Nanobody variants against acetyl-coenzyme A synthetase

Target sequence: MGRKDDVIKSSGYRIGPFEVESALLEHEAVLEAAITGVPDPIRGQIVKATIVLKAGYLPSDALKREIQNHVKRVTAPYKYPRLIDFTESLPKTASGKIRRAALR

Starting nanobody: QVKLQESGGGLVQPGGSLRLSCASSVPISRFNVMGWYRQAPGKQRELVAGITRTGIASYADSVKGRFTISRDDAKNTVFLQMNSLTTEDTAVYYCNAIINRRRSLVEYWGQGTQVTVSS

Predicted complex (target, then binder):
Amino acid sequence: MGRKDDVIKSSGYRIGPFEVESALLEHEAVLEAAITGVPDPIRGQIVKATIVLKAGYLPSDALKREIQNHVKRVTAPYKYPRLIDFTESLPKTASGKIRRAALR
Amino acid sequence: QVKLQESGGGLVQPGGSLRLSCASSVPISRFNVMGWYRQAPGKQRELVAGITRTGIASYADSVKGRFTISRDDAKNTVFLQMNSLTTEDTAVYYCNAIINRRRSLVEYWGQGTQVTVSS
Repeated sequence: MGRKDDVIKSSGYRIGPFEVESALLEHEAVLEAAITGVPDPIRGQIVKATIVLKAGYLPSDALKREIQNHVKRVTAPYKYPRLIDFTESLPKTASGKIRRAALR
Repeated sequence: QVKLQESGGGLVQPGGSLRLSCASSVPISRFNVMGWYRQAPGKQRELVAGITRTGIASYADSVKGRFTISRDDAKNTVFLQMNSLTTEDTAVYYCNAIINRRRSLVEYWGQGTQVTVSS
């Protein structure tokens, strides 16, 4: 898939979006997730996660921090999403694929 | 069999407070998340507060700062403290509990308790 080739370069690190996305999907609250790199004046890019929550979960700063800590634990401290947006749905193409360009 | 029993509903004046309880027939540590939904006449049921197994509480914008959800694992009970109530808070309040499964979820619902805010 072309997703694995969309490496995020952050503070000299190379971060694979698929690994971060997989870690997000392991979290009990996460139904769907998409990882994108967004420009950052200090780090070059930072990791942004756009997340659809499962039924029963509401957005909150505490939940964002728990999700970030989860990613740090299961991957590495530098790979966590510095930005998290919660949304009702992810934008998709007619074929049902996530339109990650719309999430930057 | 999992049963959830709400209590604490009733009639209260605007500006008043109520505390709802949801007692579970099984340890609440079994649920990934528990929460309170409400449904006013003619409206869709909405999630107003949720609390995770680890104690992370989250709220709908309409109730932030006025409602507090908490859990007491020793009593198998989840609470909703409702302060500064307005007529817009009038609804049937339902306790909900969810167990995540690999490809699905299992939901449990209480029967509901009426909260009426009226002068």

The site comprises target loop residues Glu28 and Lys54 through Ser60, plus Ala62, Leu63 and Glu66 on a helix. The binder's CDR1 and CDR3 meet the loops, helped by framework Leu47, while CDR2 spans loop and helix. Numbering is sequential along each chain, not by an antibody scheme. Nothing here is measured: all structures and effects on binding are computed. Each variant is built on the template, the best design so far.

Variant 1 changes isoleucine 56 to methionine and serine 58 to leucine in CDR2, and isoleucine 98 to valine in CDR3. Relative to the template, it is predicted to bind far more poorly. No reliable pose emerges. The template's Ile56 packs against the target helix and Ile98 against target Ala55, while Ser58 hydrogen-bonds to target Ser60 and the Leu58 backbone, which leucine's side chain cannot do.

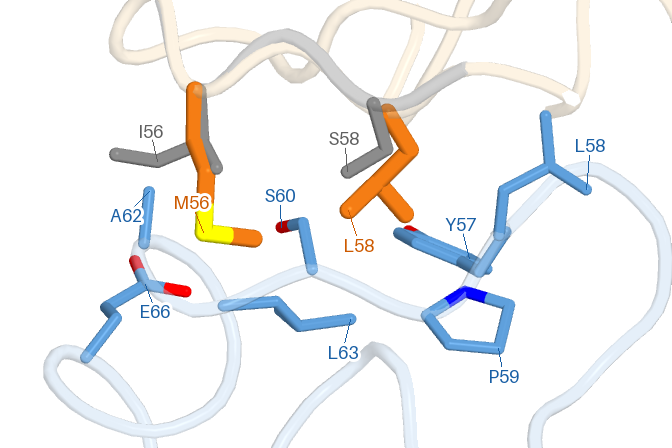
Binder Ser58 to Leu and Ile56 to Met on the template's pose near target Leu58 and Leu63, with old side chains gray, new ones orange and target residues blue. In every panel, a dashed line is a polar contact in that particular model; the discussion ignores those that don't recur across predictions.

Variant 2 takes valine 33 to alanine in CDR1, threonine 52 to isoleucine in CDR2 and asparagine 100 to phenylalanine in CDR3. The model says this greatly weakens the interface, and cannot place the binder with confidence. Val33 and Thr52 both rest on target Tyr57, so the edits may disturb that packing, and phenylalanine cannot keep Asn100's hydrogen bond to the target Glu28 backbone.

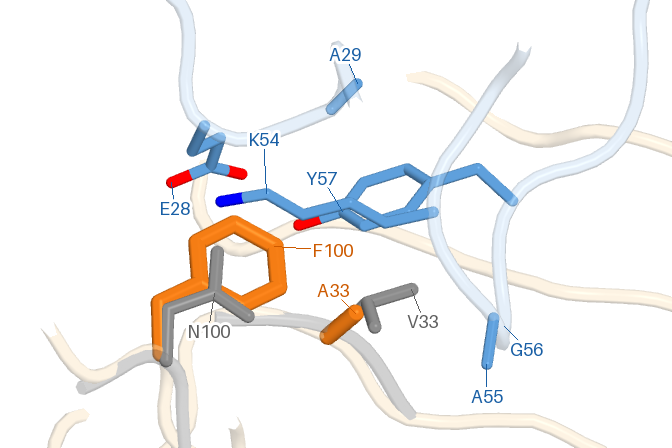
Binder Asn100 to Phe and Val33 to Ala on the template's pose, near target Glu28 and Tyr57.

Variant 3 introduces asparagine 32 to aspartate in CDR1, with serine 58 to asparagine and tyrosine 59 to glycine in CDR2. Predicted affinity drops sharply, and the pose is uncertain. Asn32 hydrogen-bonds to target Glu28, which an aspartate would plausibly repel. Tyr59 only grazes the target.

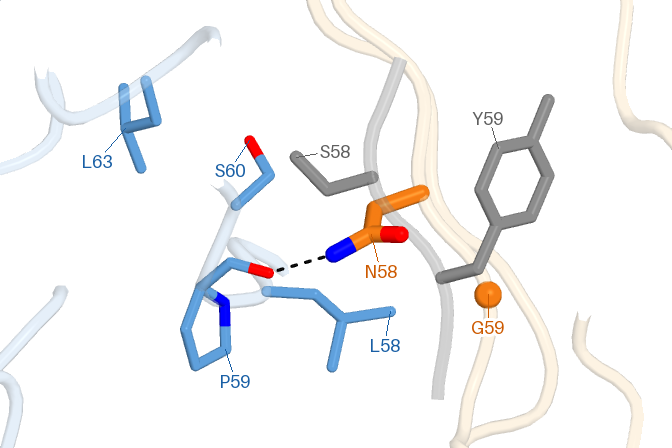
Binder Ser58 to Asn and Tyr59 to Gly near target Leu58 through Ser60.

Variant 4 changes threonine 52 to asparagine, isoleucine 56 to lysine and, in CDR3, leucine 105 to isoleucine. It is modelled as a much poorer binder, without a dependable pose. Lysine could in principle pair with target Glu66, but may suit Ile56's nonpolar seat on target Ala62 and Leu63 badly.

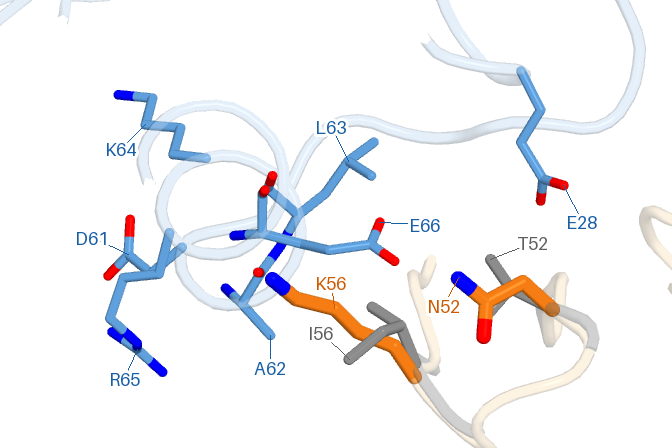
Binder Ile56 to Lys and Thr52 to Asn on the template's pose, with target Glu28, Leu63 and Glu66.

Variant 5 takes serine 58 to tyrosine, isoleucine 98 to tryptophan and asparagine 100 to tryptophan. The model finds a far weaker interface and no convincing pose. Three large rings replace compact side chains lying against the target loops, so crowding is a reasonable guess.

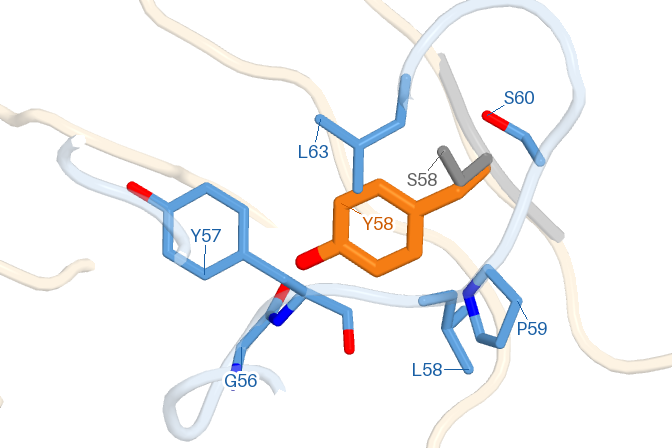
Binder Ser58 to Tyr on the template's pose, near target Leu58 and Ser60.

Variant 6 introduces glycine 50 to glutamine in CDR2, isoleucine 98 to valine and leucine 105 to isoleucine. Expected affinity falls steeply, leaving the pose unresolved. Gly50 skims target Gly56 and Leu58, where glutamine may lack room, and valine may reach target Ala55 less well than Ile98.

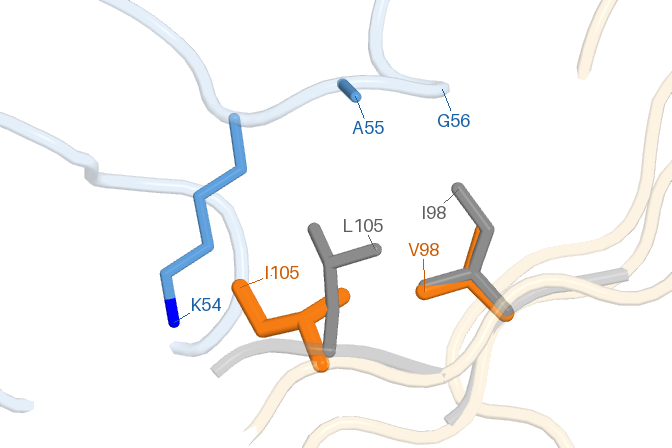
Binder Leu105 to Ile and Ile98 to Val on the template's pose, near target Ala55.

Variant 7 changes arginine 30 to serine in CDR1, and serine 104 to threonine and leucine 105 to alanine in CDR3. It is predicted to bind about as well as the template, which stays. Positions 30 and 104 have no lasting target contact before or after, and Leu105 gives up only a glancing touch on target Ala55. All three appear peripheral.

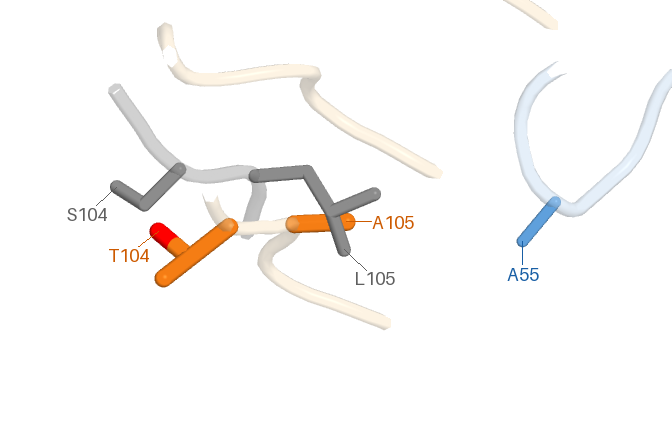
Binder Leu105 to Ala and Ser104 to Thr, with target Ala55.

Variant 8 takes serine 58 to asparagine, isoleucine 98 to valine and leucine 105 to tyrosine. The model says the interface suffers badly, and offers no trustworthy pose. Ser58 and Ile98 both press on the target loop, making them likelier causes, though a tyrosine at 105 could also intrude.

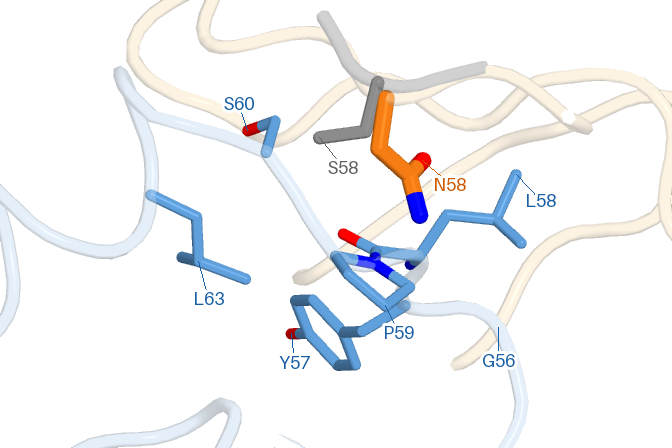
Binder Ser58 to Asn on the template's pose, near target Leu58 and Ser60.

Variant 9 introduces valine 33 to threonine, isoleucine 56 to threonine and isoleucine 98 to serine. Computed affinity is far lower, and the binder's placement is doubtful. Each edit puts a hydroxyl where a hydrocarbon side chain packs on the target, probably weakening all three contacts.

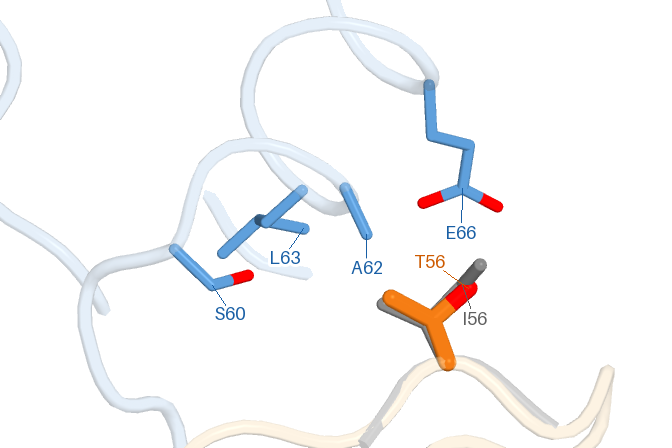
Binder Ile56 to Thr on the template's pose, near target Ala62, Leu63 and Glu66.

Variant 10 changes isoleucine 56 to valine, serine 58 to alanine and, in CDR3, isoleucine 99 to valine. Against the template, it is a far poorer binder in the model. Val56 keeps target Ala62 and Leu63 but no longer reaches Glu66. Ala58 still packs on target Leu58 but loses both of serine's hydrogen bonds. Position 99 has no steady contact either way, so the CDR2 losses are the likelier explanation.

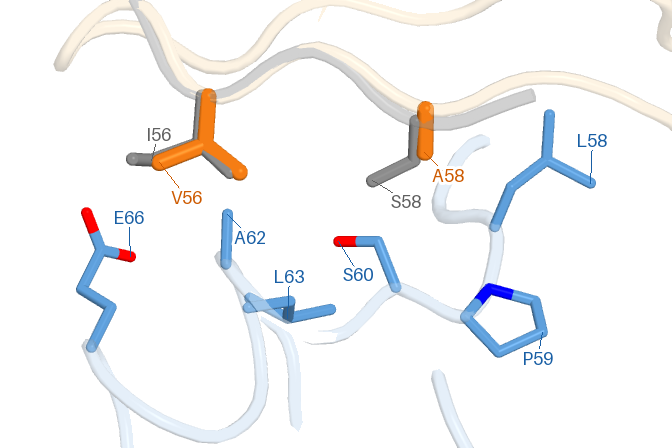
Binder Ile56 to Val and Ser58 to Ala near target Leu58, Ser60 and Glu66.

Variant 11 takes threonine 54 to serine in CDR2, isoleucine 56 to valine and leucine 105 to glutamate. The modelled interface is much weaker, with no settled pose. Thr54 hydrogen-bonds to target Glu66. Serine retains the hydroxyl, but trimming both Thr54 and Ile56 may loosen the hold on the helix.

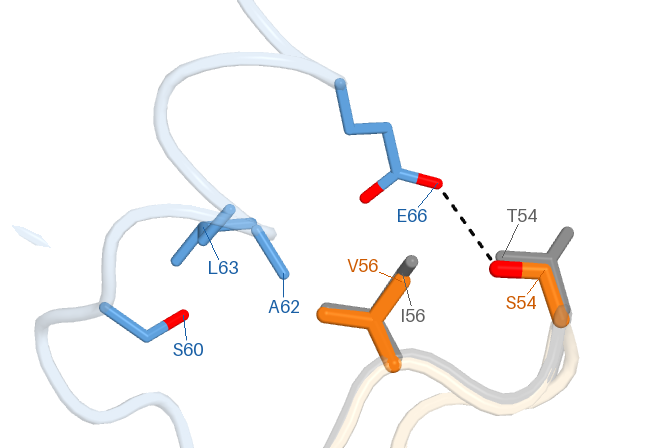
Binder Ile56 to Val and Thr54 to Ser near target Leu63 and Glu66.

Variant 12 introduces glycine 50 to serine, threonine 54 to valine and serine 58 to asparagine. Predicted affinity decreases greatly. Valine cannot hydrogen-bond to target Glu66, Asn58 keeps only the packing on target Leu58, and Ser50 merely brushes that residue. The pose shifts: binder Asn32 trades target Glu28 for Tyr57, Asn100 gains packing on target Lys54, and Val33 and Leu47 leave target Gly56. The gains apparently fail to offset the losses.

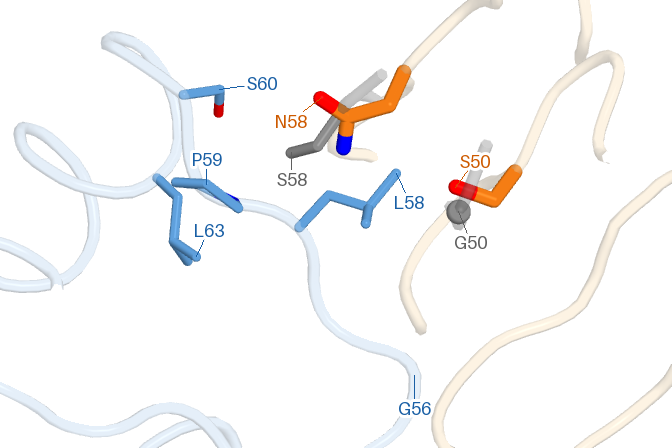
Binder Ser58 to Asn and Gly50 to Ser near target Gly56, Leu58 and Ser60.

Variant 13 changes asparagine 32 to lysine, asparagine 100 to aspartate and, in CDR3, glutamate 107 to isoleucine. It is expected to bind far worse, and no firm pose is found. Both asparagines hydrogen-bond to target Glu28, whose charge might welcome lysine but repel aspartate. Glu107 hardly meets the target.

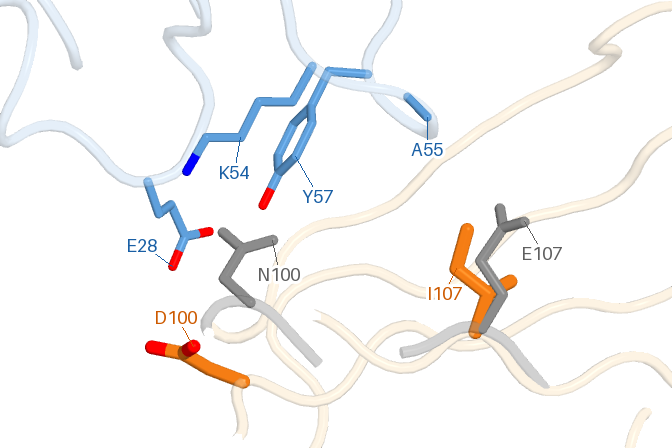
Binder Asn100 to Asp and Glu107 to Ile on the template's pose, near target Glu28 and Ala55.

Variant 14 takes asparagine 32 to glycine, serine 58 to glycine and tyrosine 59 to phenylalanine. The model says this strengthens the interface, and it becomes the template. Gly32 gives up the hydrogen bond to target Glu28 but bonds through its backbone to target Tyr57. Binder Arg53 in CDR2 now forms a salt bridge with Glu28, and Asn100 hydrogen-bonds to Tyr57. Gly58 and Phe59 only graze target Leu58, so Ser58's hydrogen bonds are dispensable here. Removing side chains may let the binder settle closer, though no edit is isolated.

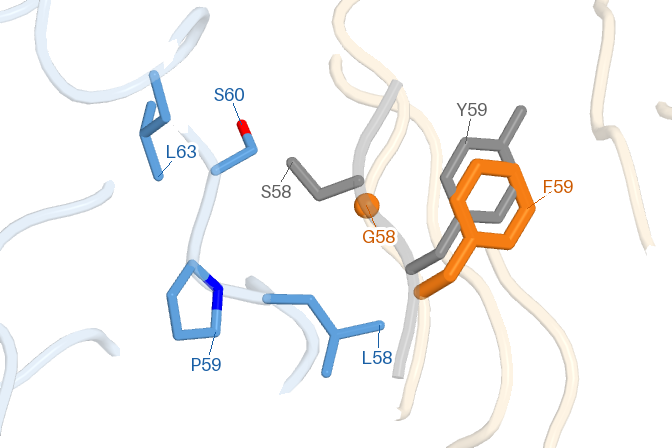
Binder Ser58 to Gly and Tyr59 to Phe near target Leu58 through Ser60.

Variant 15 introduces glycine 32 to serine, asparagine 100 to tyrosine and leucine 105 to glutamine. Predicted affinity increases, and all three edits carry forward into the template. Ser32 keeps the backbone bond to target Tyr57 and adds packing and a hydrogen bond with target Glu28. Tyr100 trades asparagine's bond to Tyr57 for packing on target Lys54 and Tyr57, plus a hydrogen bond to the Ala55 backbone. Gln105 makes no lasting contact, so the small hydroxyl at 32 and the ring at 100 probably share the gain.

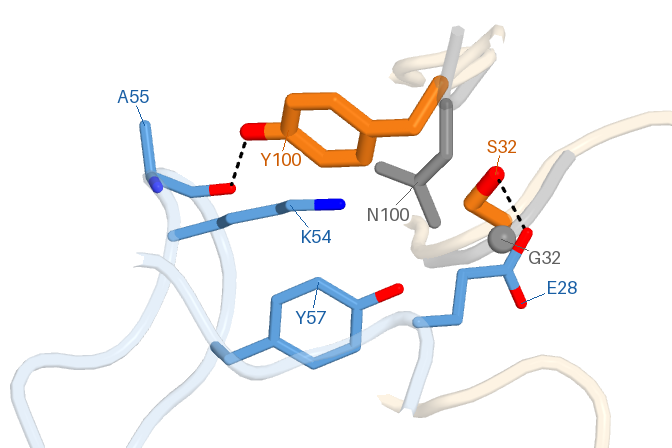
Binder Asn100 to Tyr and Gly32 to Ser near target Glu28, Lys54, Ala55 and Tyr57.

Variant 16 changes glycine 50 to isoleucine, arginine 53 to lysine and phenylalanine 59 to isoleucine. Relative to the template, it is a much poorer predicted binder. Lys53 keeps the charge but loses the salt bridge to target Glu28, and position 59 remains marginal. Ile50 gains packing on target Tyr57 and Leu58, yet may act as a wedge: binder Ser32 loses its bond to Tyr57, and Ile98 leaves target Ala55.

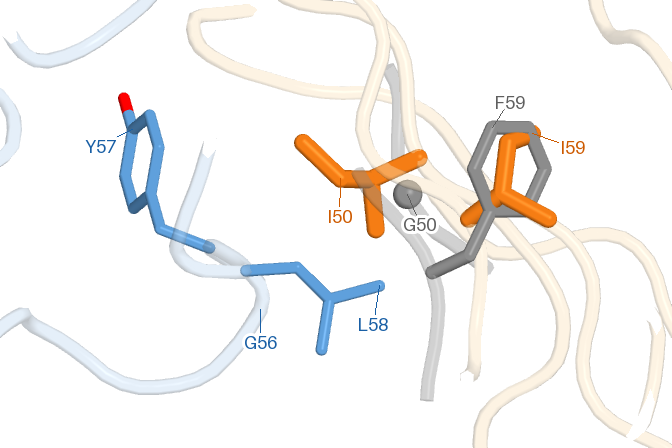
Binder Gly50 to Ile and Phe59 to Ile near target Gly56 through Leu58.

Variant 17 takes serine 32 to glycine, glycine 58 to threonine and isoleucine 98 to leucine. The model shows a severely weakened interface with no credible pose. Glycine removes the hydroxyl facing target Glu28, but an earlier template tolerates it. That suggests a role for threonine's bulk near target Leu58 or leucine's different shape at target Ala55.

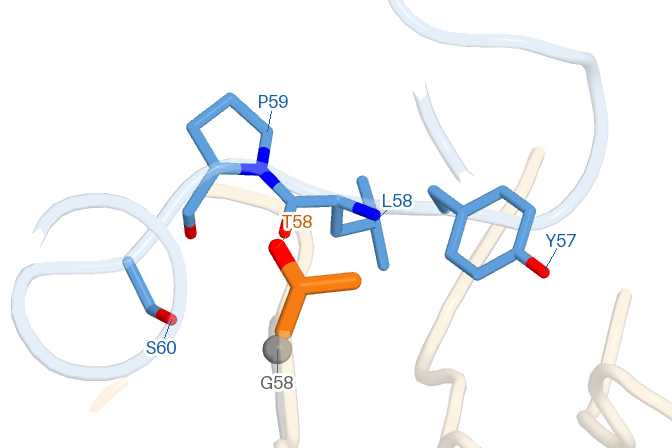
Binder Gly58 to Thr on the template's pose, near target Leu58 and Pro59.

Variant 18 introduces serine 32 to valine, valine 33 to asparagine and glycine 58 to alanine. Expected affinity plunges, and the pose is undetermined. The CDR1 edits reverse the template's chemistry, putting a nonpolar group beside target Glu28 and a polar one against target Gly56 and Tyr57. Alanine's share is unknown.

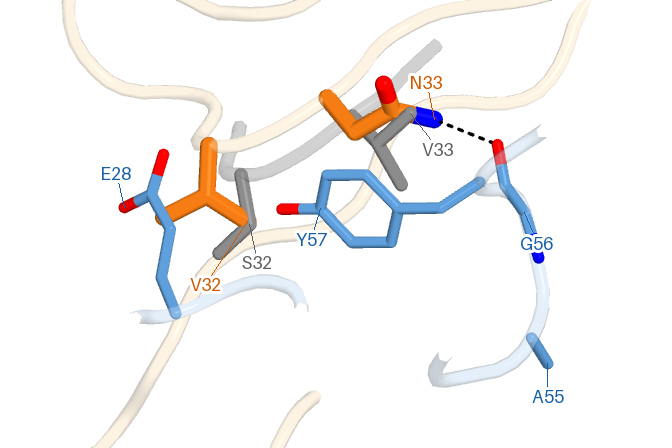
Binder Val33 to Asn and Ser32 to Val near target Glu28, Gly56 and Tyr57.

The best design overall is variant 15, with a confidently modelled interface and far better predicted binding than the start. It carries Ser32, Gly58, Phe59, Tyr100 and Gln105.

Final nanobody: QVKLQESGGGLVQPGGSLRLSCASSVPISRFSVMGWYRQAPGKQRELVAGITRTGIAGFADSVKGRFTISRDDAKNTVFLQMNSLTTEDTAVYYCNAIIYRRRSQVEYWGQGTQVTVSS

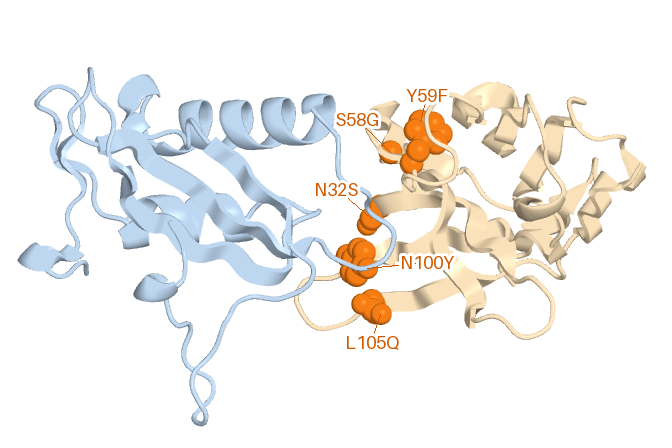
The final complex, target pale blue and binder pale orange, with side chains that differ from the start as orange spheres.

The predictions favor a binder that surrounds the target's Lys54 to Leu58 loop with compact Val33, Thr52 and Ile98, nonpolar Leu47, and a Tyr100 that both packs and hydrogen-bonds. They favor a small hydroxyl at binder position 32 and arginine at 53 for target Glu28, and threonine at 54 with isoleucine at 56 for the helix. Positions 50 and 58 fare best as glycine, while 30, 104 and 105 appear more forgiving. The modelled results argue against bulk at 50 or 58, acids near target Glu28, and shorter or polar replacements at 33, 56 and 98. Since every variant combines edits, these preferences for single positions remain inferences.